# Reading a computed antibody interface on a DUF1844 domain

The surface covered here is mostly helical. Small and greasy side chains lie along it, interspersed with acids and arginines, and a few loop residues sit at its edge. The target is a DUF1844 domain-containing protein from an Acidobacteriota bacterium, and the sequence shown may be one domain of it. The binder is an antibody Fv, with chains VH and VL.

All structures and outcomes below were computed from modelled interfaces, not measured, so whether any design really binds is unknown.

Target: MADQPQITFTLFVLSLAASAEIHLGSLPPPGSDKPQPPNLKAASHLIEVLAMLKDKTSGNLDEDEERRVDSVLYDLRLRFVEASGGEKRVVEP

Starting design: VH: EVQLVESGGGLVKPGGSLKLSCAASGFTFSYYYMSWVRQTPEKRLEWVATISSNSDRIYYPDSVKGRFTISRDNAKNSLYLQMSSLRSEDTAMYYCARGYGSAAFDGFLDYWGQGTSVTVSS VL: EIVLTQSPALMAASPGEKVTITCSVSLSSSDSILFWYQQKSETSPKPWIYGTSNLASGVPVRFSGSGSGTSYSLTISSMEAEDAATYYCQQERGDTLTFGGGTKLEIK

Predicted structure:
């Protein structure tokens, strides 16, 4: 029977996105009805993990997977700016 | 408690216009993707529009593109659907629906309002 | 264009019977996730199953979801009268949402 959940790239990306949104203070943790204070260090780390996954999988994702990871990164980066007080604090190398 | 309350439905002639509203409460509205979904008299569910939390991404099916505009006012916790060039096939119950989160949104609509009825008839 | 086809469109089951409702997706994707909603007369749809196999809050454990690729199902292990409703499958792909045509389940 095939009723056991399988991990897919998309499911993994979405699980990391949920964790990052929780750390950004925008999404309540499971079992809670209130967001927690931001943990920007943890959120930034998860965003970096997702960026690394996108880089390492370059050329190996189908169109839907690529669109998913790009959308997730865009939304998390926007939320990160909002959680850090609405100022642009991104320092370009 | 999450609540979504639609309003603005009614009877309108073909070619006419109507603006629907959805008042949100019980959650931080600005954190969530929002959608409109309609149910035809034949009980088919049809997706109508989706808007991102800050309105920078907006999506429509071809059937309404160019005629319908989704918008939101996060300061007022409100979602809107401006409909124009209405046709008889736009007759439906229109539901306001919440997507789970923003970056984590995967298409699941985890709260639905009660709906507002739109009838397009001569 | 993605099409979700539900089968059967209409069925009835006696209390205690196993019920299986299917949802076929016209194009498969490694990104495929399927959702289910329950709707009773005169009410809005309710979230029922998300992520293909996870029960939404308050959904009885007699319900289960399964599937992958182009073939998904919702199963009721033992039909109860309160399960009579219309069930819709739904999927997001390419930033569009698509619903199945619905399966109306009646109690015998």
């Amino acid at each position: 029977m095939a009723d056991q959940p399988q991990i897919t790239f998309t499911l993994f990306v979405l699980s990391l996105a949920a964790s990052a949104e929780i750390h950004l203070g925008s999404l309540p943790p499971p079992g809670s009805d209130k967001p927690q204070p931001p943990n920007l260090k943890a959120a930034s780390h998860l965003i970096e993990v997702l960026a690394m996954l996108k880089d390492k999988t370059s050329g190996n994702l189908d169109e839907d997977e690529e669109r998913r990871v790009d959308s997730v990164l865009y939304d998390l980066r926007l939320r990160f700016v909002e959680a850090s007080g609405g100022e642009k604090r991104v320092v370009e190398p | 408690e999450v609540q979504l309350v639609e309003s603005g439905g009614g009877l309108v002639k073909p070619g006419g216009s109507l603006k629907l509203s959805c008042a949100a409460s019980g959650f931080t509205f600005s954190y969530y993707y929002m959608s409109w979904v309609r149910q035809t008299p034949e009980k088919r569910l049809e997706w109508v529009a989706t808007i991102s939390s800050n309105s920078d991404r907006i999506y429509y099916p071809d059937s309404v593109k160019g005629r319908f505009t989704i918008s939101r006012d996060n300061a007022k916790n409100s979602l809107y659907l401006q409909m124009s060039s209405l046709r008889s096939e736009d007759t439906a119950m229109y539901y306001c629906a919440r997507g789970y989160g923003s970056a984590a949104f995967d298409g699941f609509l985890d709260y639905w309002g009660q709906g507002t009825s739109v009838t397009v008839s001569s | 264009e993605i099409v979700l086809t539900q089968s059967p469109a209409l069925m009835a089951a006696s209390p205690g019977e196993k019920v299986t409702i299917t949802c076929s997706v016209s194009l498969s994707s490694s990104d495929s996730i399927l959702f289910w909603y329950q709707q009773k007369s005169e009410t809005s749809p309710k979230p029922w199953i998300y992520g293909t196999s996870n029960l939404a809050s308050g959904v009885p454990v007699r319900f289960s979801g399964s599937g992958s690729g182009t073939s998904y199902s919702l199963t009721i292990s033992s039909m109860e009268a309160e399960d009579a409703a219309t069930y819709y499958c739904q999927q997001e792909r390419g930033d569009t949402l698509t619903f199945g045509g619905g399966t109306k389940l009646e109690i015998k």

Numbering is sequential along each chain. In the starting model, CDR-H3 of VH lay over target E21, with the backbones of S102, A103 and A104 hydrogen-bonded to it, while VH Y100 packed on L27. VH Y33, D56 and R57 reached D75, Y74 and S71. On VL, D31 and E92 paired with R68, R93 paired with D64, and I33 packed on L11.

Each trial altered the best design so far, and its changes were carried forward only if it ranked higher.

## Trial 1: VH Y32→Q / VH N54→G / VL I33→K

This trial combined VH Y32→Q and N54→G with VL I33→K, and it ranked far lower than the starting design. VH Y32 had only grazed L27, P28 and R79, and N54 only L78, but VL I33 packed on L11. The model could not place the variant with confidence, so no new contacts can be read. A charged lysine probably suits that greasy spot poorly, though the three changes were not separated.

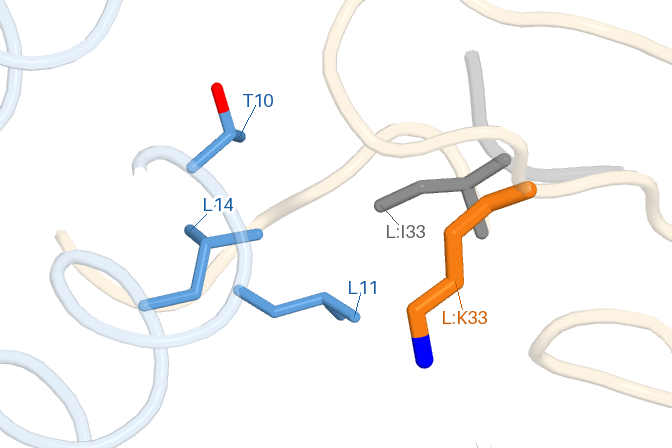
VL I33→K near target T10, L11 and L14, with the old side chain gray, the new one orange and the target's residues blue. In every panel, a dashed line is a polar contact in that particular model; the description keeps to bonds found in a majority of the models.

## Trial 2: VH D56→E / VH Y100→S

With VH D56→E and Y100→S, the modelled interface deteriorated greatly. D56 had hydrogen-bonded to Y74 and packed on it; Y100 had packed on L27. Neither replacement could be located reliably. Glutamate keeps the charge of D56, whereas serine has no ring to cover L27, which may be the larger loss.

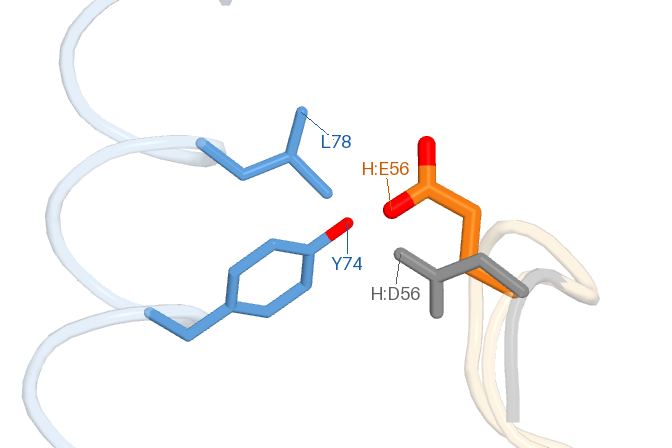
VH D56→E laid onto the earlier design's pose, near target Y74 and L78.

## Trial 3: VH Y100→R / VH A103→N

VH Y100→R and A103→N together lowered the predicted affinity, though not drastically. R100 had no lasting contact with the target, so the packing on L27 was gone. N103 kept its backbone hydrogen bond to E21 and also packed on D75. Next to it, A104 lost its own backbone bond to E21 and its packing on A18. A charged side chain is probably a poor partner for L27.

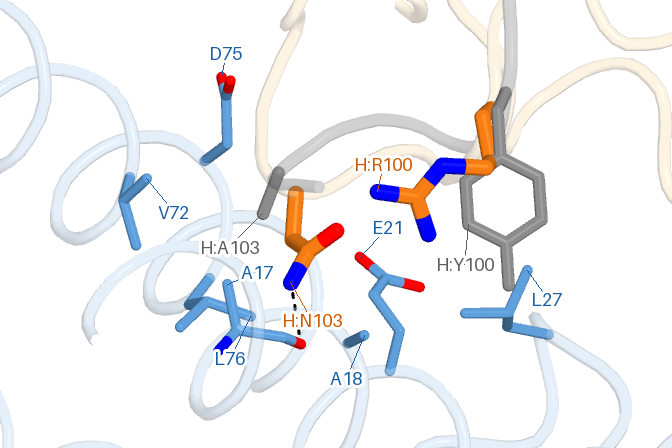
VH Y100→R and A103→N, with target A17, A18, E21, L27, V72, D75 and L76.

## Trial 4: VH Y100→A / VH F105→L

VH Y100→A joined F105→L here, and the design ranked far lower. Y100 had packed on L27, while F105 had touched L14 and R68 only lightly. No trustworthy placement emerged. Both changes remove an aromatic ring, so lost ring surface is a plausible cause, but the trial cannot say which ring mattered more.

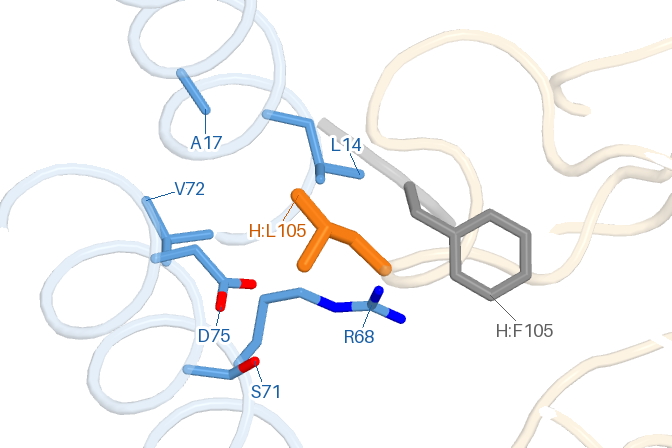
VH F105→L laid onto the earlier design's pose, near target L14, A17, R68, S71, V72 and D75.

## Trial 5: VH S102→T / VL E92→I

Predicted affinity decreased, by a clear but not extreme margin, when VH S102→T was paired with VL E92→I. T102 actually gained contacts: hydrogen bonds to E21 and S26, a backbone bond to R79, and packing on S26. On VL, however, E92 had formed a salt bridge with R68, and I92 hardly met that arginine. Isoleucine has no charge to offer it, which probably cost more than T102 gained.

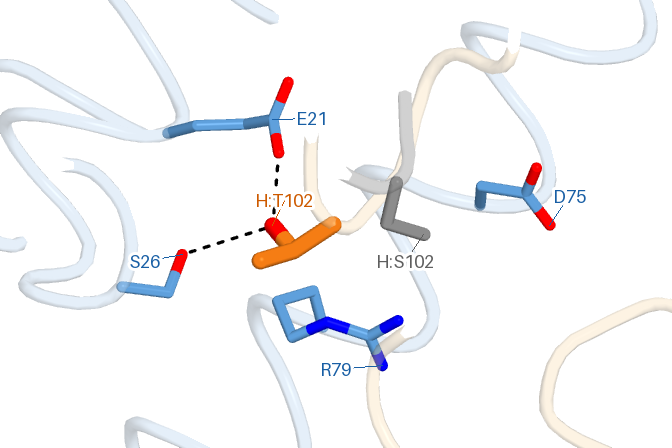
VH S102→T near target E21, S26, D75 and R79.

## Trial 6: VH Y32→D / VL S53→R / VL G94→A

The combination of VH Y32→D, VL S53→R and VL G94→A ranked lower than the best design so far. All three original residues had made only slight contact, with L27, P28 and R79 (Y32), P5 (S53) and R67 (G94), and their replacements made none that lasted. The whole pose moved, and VH D56 lost its hydrogen bond to Y74. These contacts do not show which change was responsible.

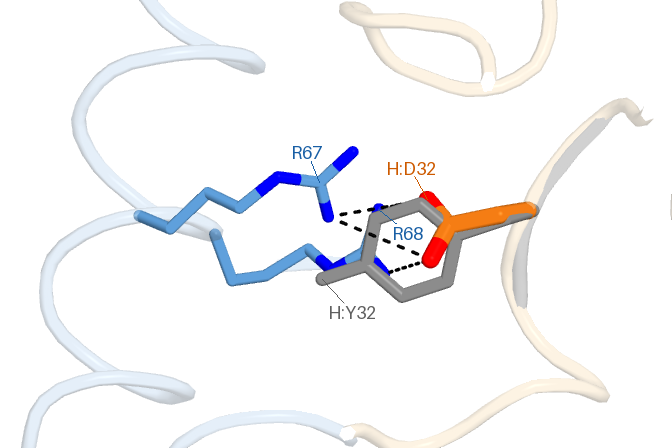
VH Y32→D, with the old binder laid onto the new pose, near target R67 and R68.

## Trial 7: VH A103→Y / VL D95→K

VH A103→Y and VL D95→K made the modelled interface much worse. A103 had packed on E21 and L76 while its backbone held E21; D95 had brushed R67. The variant's position was too uncertain to interpret. Tyrosine is far bulkier than alanine, and lysine brings a positive charge towards R67, so either change could have done the damage.

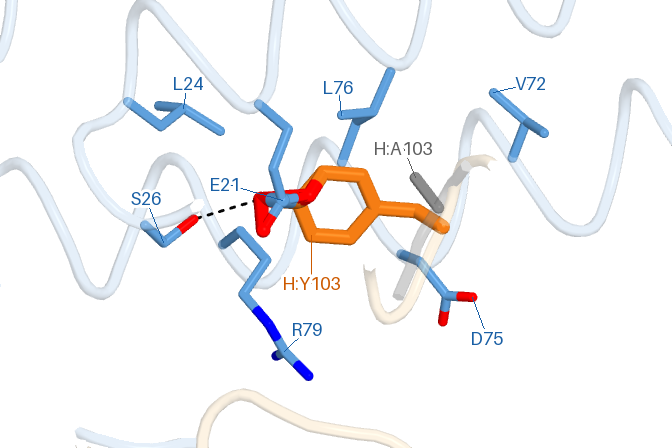
VH A103→Y, with target E21, L24, S26, V72, D75, L76 and R79.

## Trial 8: VH Y100→I / VL G94→E

For VH Y100→I with VL G94→E, the result was a far lower rank. Y100 had packed on L27, and G94 had lain at the edge of R67. Confidence in the docked arrangement was lost. Isoleucine is greasy but has no ring, so grease alone may not replace tyrosine here. Glutamate's charge is opposite to that of R67, so charge does not explain the result.

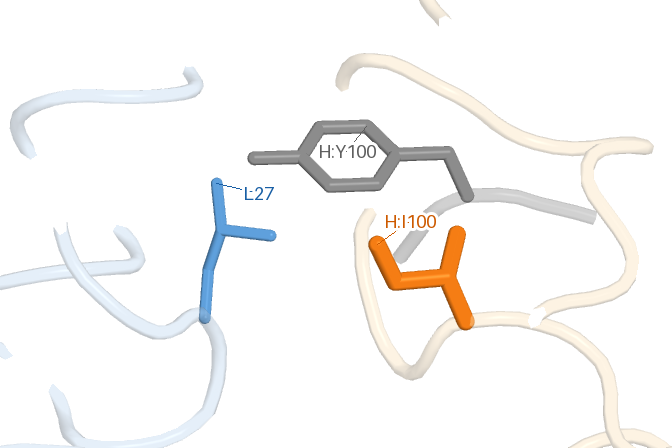
VH Y100→I facing target L27.

## Trial 9: VH G101→Y / VL D31→H

Predicted affinity fell sharply with VH G101→Y and VL D31→H. G101 had made slight contact with E21 and L27. D31 had done much more, with a hydrogen bond to T10, packing on T10 and D64, and a salt bridge with R68. The variant had no dependable pose. Histidine lacks the negative charge that R68 had been paired with, though the bulk added at G101 may also have contributed.

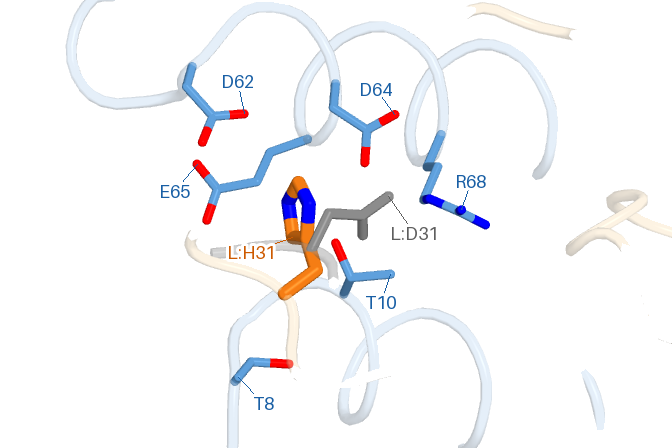
VL D31→H, with target T8, T10, D62, D64, E65 and R68.

## Trial 10: VL E92→D / VL R93→N

VL E92→D and R93→N ranked higher together, and both were carried forward. D92 kept the salt bridge with R68 and added a backbone hydrogen bond to it. N93 gave up the salt bridge R93 had made with D64. On VH, the S102 side chain gained a hydrogen bond to E21 and F105 packed on L11, while S30 lost its backbone bond to R79. The firmer hold on R68 may explain the gain, but the two changes were not tested apart.

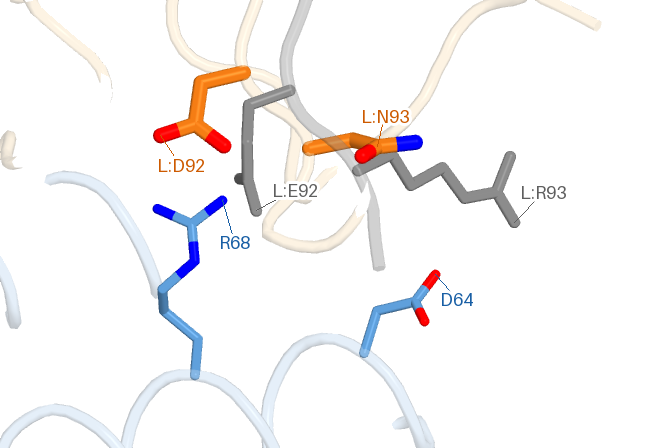
VL E92→D and R93→N near target D64 and R68.

## Trial 11: VH Y33→R / VH D56→S

In this trial VH Y33→R and D56→S were made together, and the modelled interface deteriorated badly. Y33 had hydrogen-bonded to D75 and packed on it; D56 had hydrogen-bonded to Y74. The new arrangement could not be trusted. Arginine's charge should suit D75, so the loss of tyrosine's ring is the likelier problem at position 33.

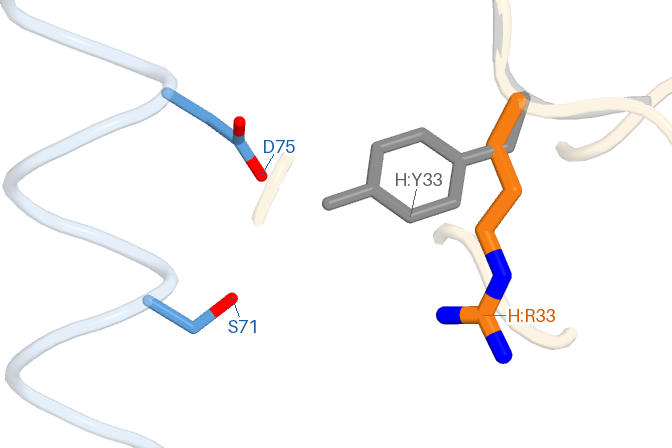
VH Y33→R laid onto the earlier design's pose, near target S71 and D75.

## Trial 12: VH Y33→R / VH S53→T / VH Y100→F

VH Y33→R appeared again, now with S53→T and Y100→F, and the design ranked far below the best so far. Y33 had held D75, S53 had hydrogen-bonded to R79, and Y100 had packed on L27. Again, no pose could be relied on. Phenylalanine keeps the ring but loses tyrosine's hydroxyl; with Y33 also gone, its own effect cannot be judged.

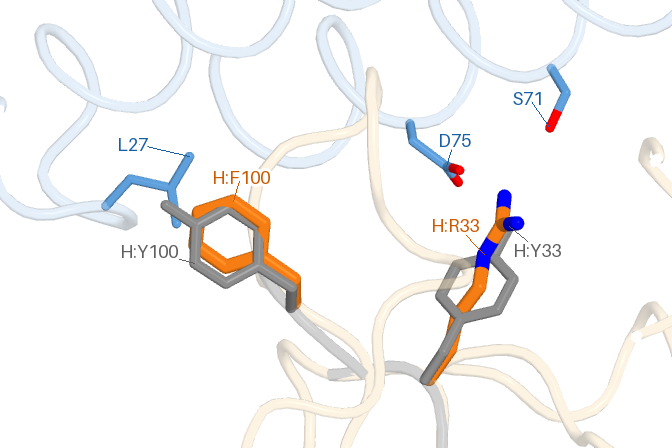
VH Y33→R and Y100→F laid onto the earlier design's pose, with target L27, S71 and D75.

## Trial 13: VH D110→A / VL I33→V

VH D110→A and VL I33→V increased the predicted affinity, and both joined the best design so far. D110 had no steady contact with the target, and neither did A110. I33 had packed on T10, L11 and L14, while the smaller V33 packed only on L14. Some VH packing also disappeared, including F105 on L11. With fewer contacts and a better rank, the contacts do not explain the gain.

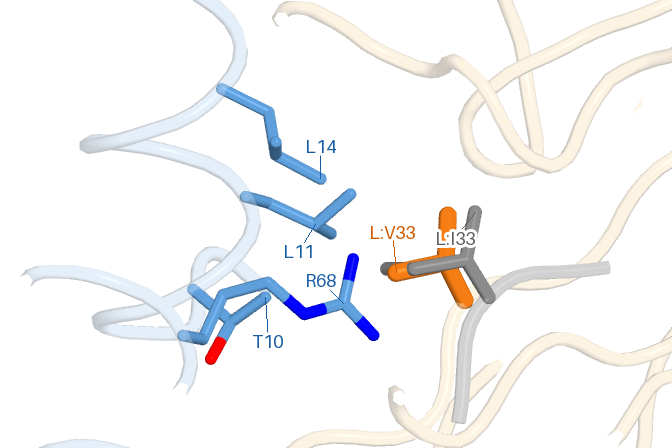
VL I33→V, with target T10, L11, L14 and R68.

## Trial 14: VH N54→D / VH D56→S / VH D106→T

With VH N54→D, D56→S and D106→T, the modelled interface improved, and all three were kept. N54 had only skimmed Y74 and L78; D54 hydrogen-bonded to Y74 and packed on both. S56 gave up the earlier hydrogen bond to Y74, so D54 in effect took over that contact. D106 had sat close to D75, and threonine removes that clash of like charges, a probable benefit. The share owed to each change is unknown.

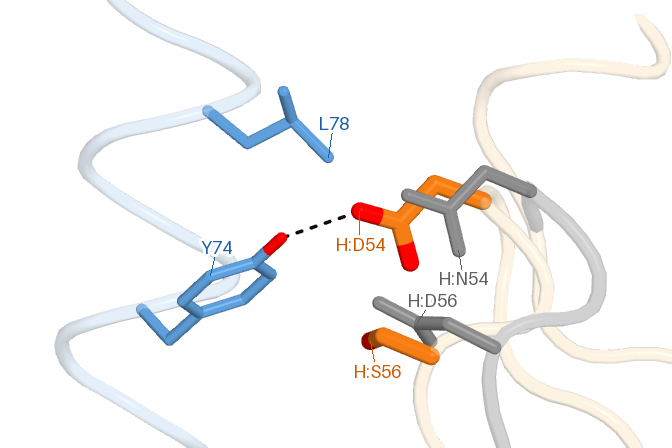
VH N54→D and D56→S near target Y74 and L78.

## Trial 15: VH S53→D / VH A104→I / VH F105→H

VH S53→D, A104→I and F105→H brought a large drop in rank. By now S53 only skimmed L78. A104 packed on A17 and A18 with its backbone bonded to E21, and F105 packed on L14. The variant could not be positioned convincingly. Isoleucine is probably too large for the space beside two alanines, and histidine is a more polar partner for L14 than phenylalanine.

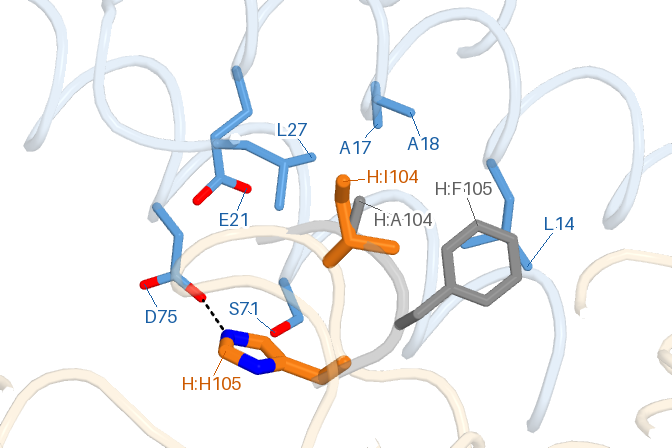
VH A104→I and F105→H, with target L14, A17, A18, E21, L27, S71 and D75.

## Trial 16: VH Y33→T / VL D92→K

VH Y33→T and VL D92→K left the predicted affinity much lower. Y33 had hydrogen-bonded to D75 and packed on it, and D92 had held R68 through a salt bridge and a backbone hydrogen bond. The model offered no firm placement. Lysine would set positive against positive at R68, and threonine has no ring to pack on D75; either could be to blame.

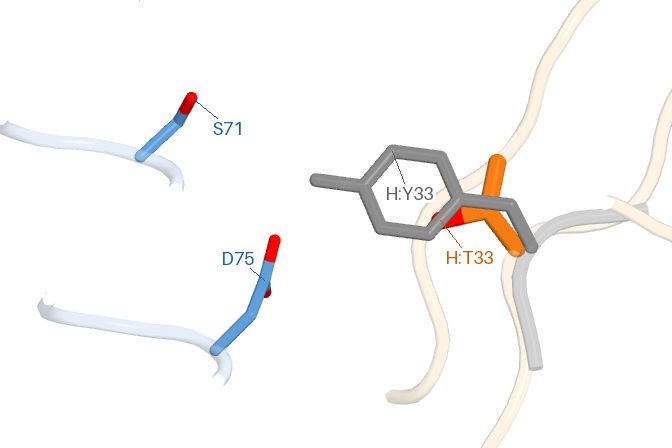
VH Y33→T laid onto the earlier design's pose, near target S71 and D75.

## Trial 17: VH S53→R / VH R57→K / VH Y100→E

VH S53→R, R57→K and Y100→E ranked far lower as a set. R53 formed a salt bridge with E82 but sat close to the like-charged R79. K57 did reasonably well, hydrogen-bonding to S71 and packing on Y74. E100 merely grazed L27, and nearby S102 lost its backbone bond to E21. A charged glutamate is probably a poor cover for L27, though the new charge at position 53 may also have hurt.

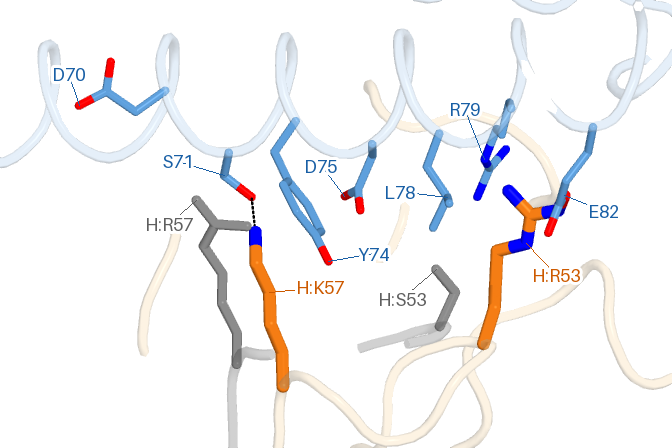
VH S53→R and R57→K, with target D70, S71, Y74, D75, L78, R79 and E82.

## The best design overall

The best design is the one reached with VH N54→D / D56→S / D106→T. It also carries VH D110→A and VL I33→V / E92→D / R93→N, and it ranked far higher than the starting design.

Final design: VH: EVQLVESGGGLVKPGGSLKLSCAASGFTFSYYYMSWVRQTPEKRLEWVATISSDSSRIYYPDSVKGRFTISRDNAKNSLYLQMSSLRSEDTAMYYCARGYGSAAFTGFLAYWGQGTSVTVSS VL: EIVLTQSPALMAASPGEKVTITCSVSLSSSDSVLFWYQQKSETSPKPWIYGTSNLASGVPVRFSGSGSGTSYSLTISSMEAEDAATYYCQQDNGDTLTFGGGTKLEIK

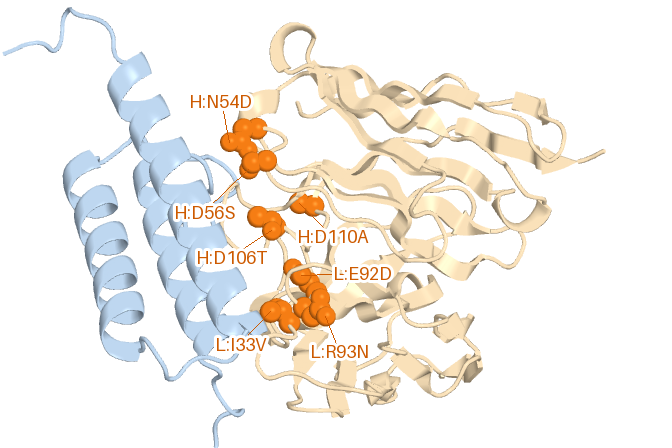
The whole final complex, target pale blue and binder pale orange, with the side chains that differ from the start as orange spheres.

## What this target wants from a binder

The predictions favor acids facing R68. VL D31 and an acid at VL 92 fill that role, with aspartate ranking above glutamate when R93→N came with it. Every trial that put histidine at 31, or isoleucine or lysine at 92, ranked lower.

They also favor tyrosine at VH 100 over L27. Serine, arginine, alanine, isoleucine, phenylalanine and glutamate all appeared in lower-ranked designs, always alongside other changes, so phenylalanine in particular remains unsettled. Tyrosine at VH 33, against D75, has similar support: arginine and threonine both fared badly in combination.

Around E21, CDR-H3 works largely through its backbone, which favors small side chains at VH 102 to 104. Larger ones there ranked lower, though never alone. L14 is best met by greasy side chains, here VH F105 and VL V33, and lysine at VL 33 is best avoided. Aspartate at VH 54 suits Y74 and L78, and once it is there, serine at 56 is tolerated.

Finally, the predictions favor keeping like charges apart: acids away from D75, and positive groups away from R67, R68 and R79. Most changes were tested in groups, so these are leanings rather than rules.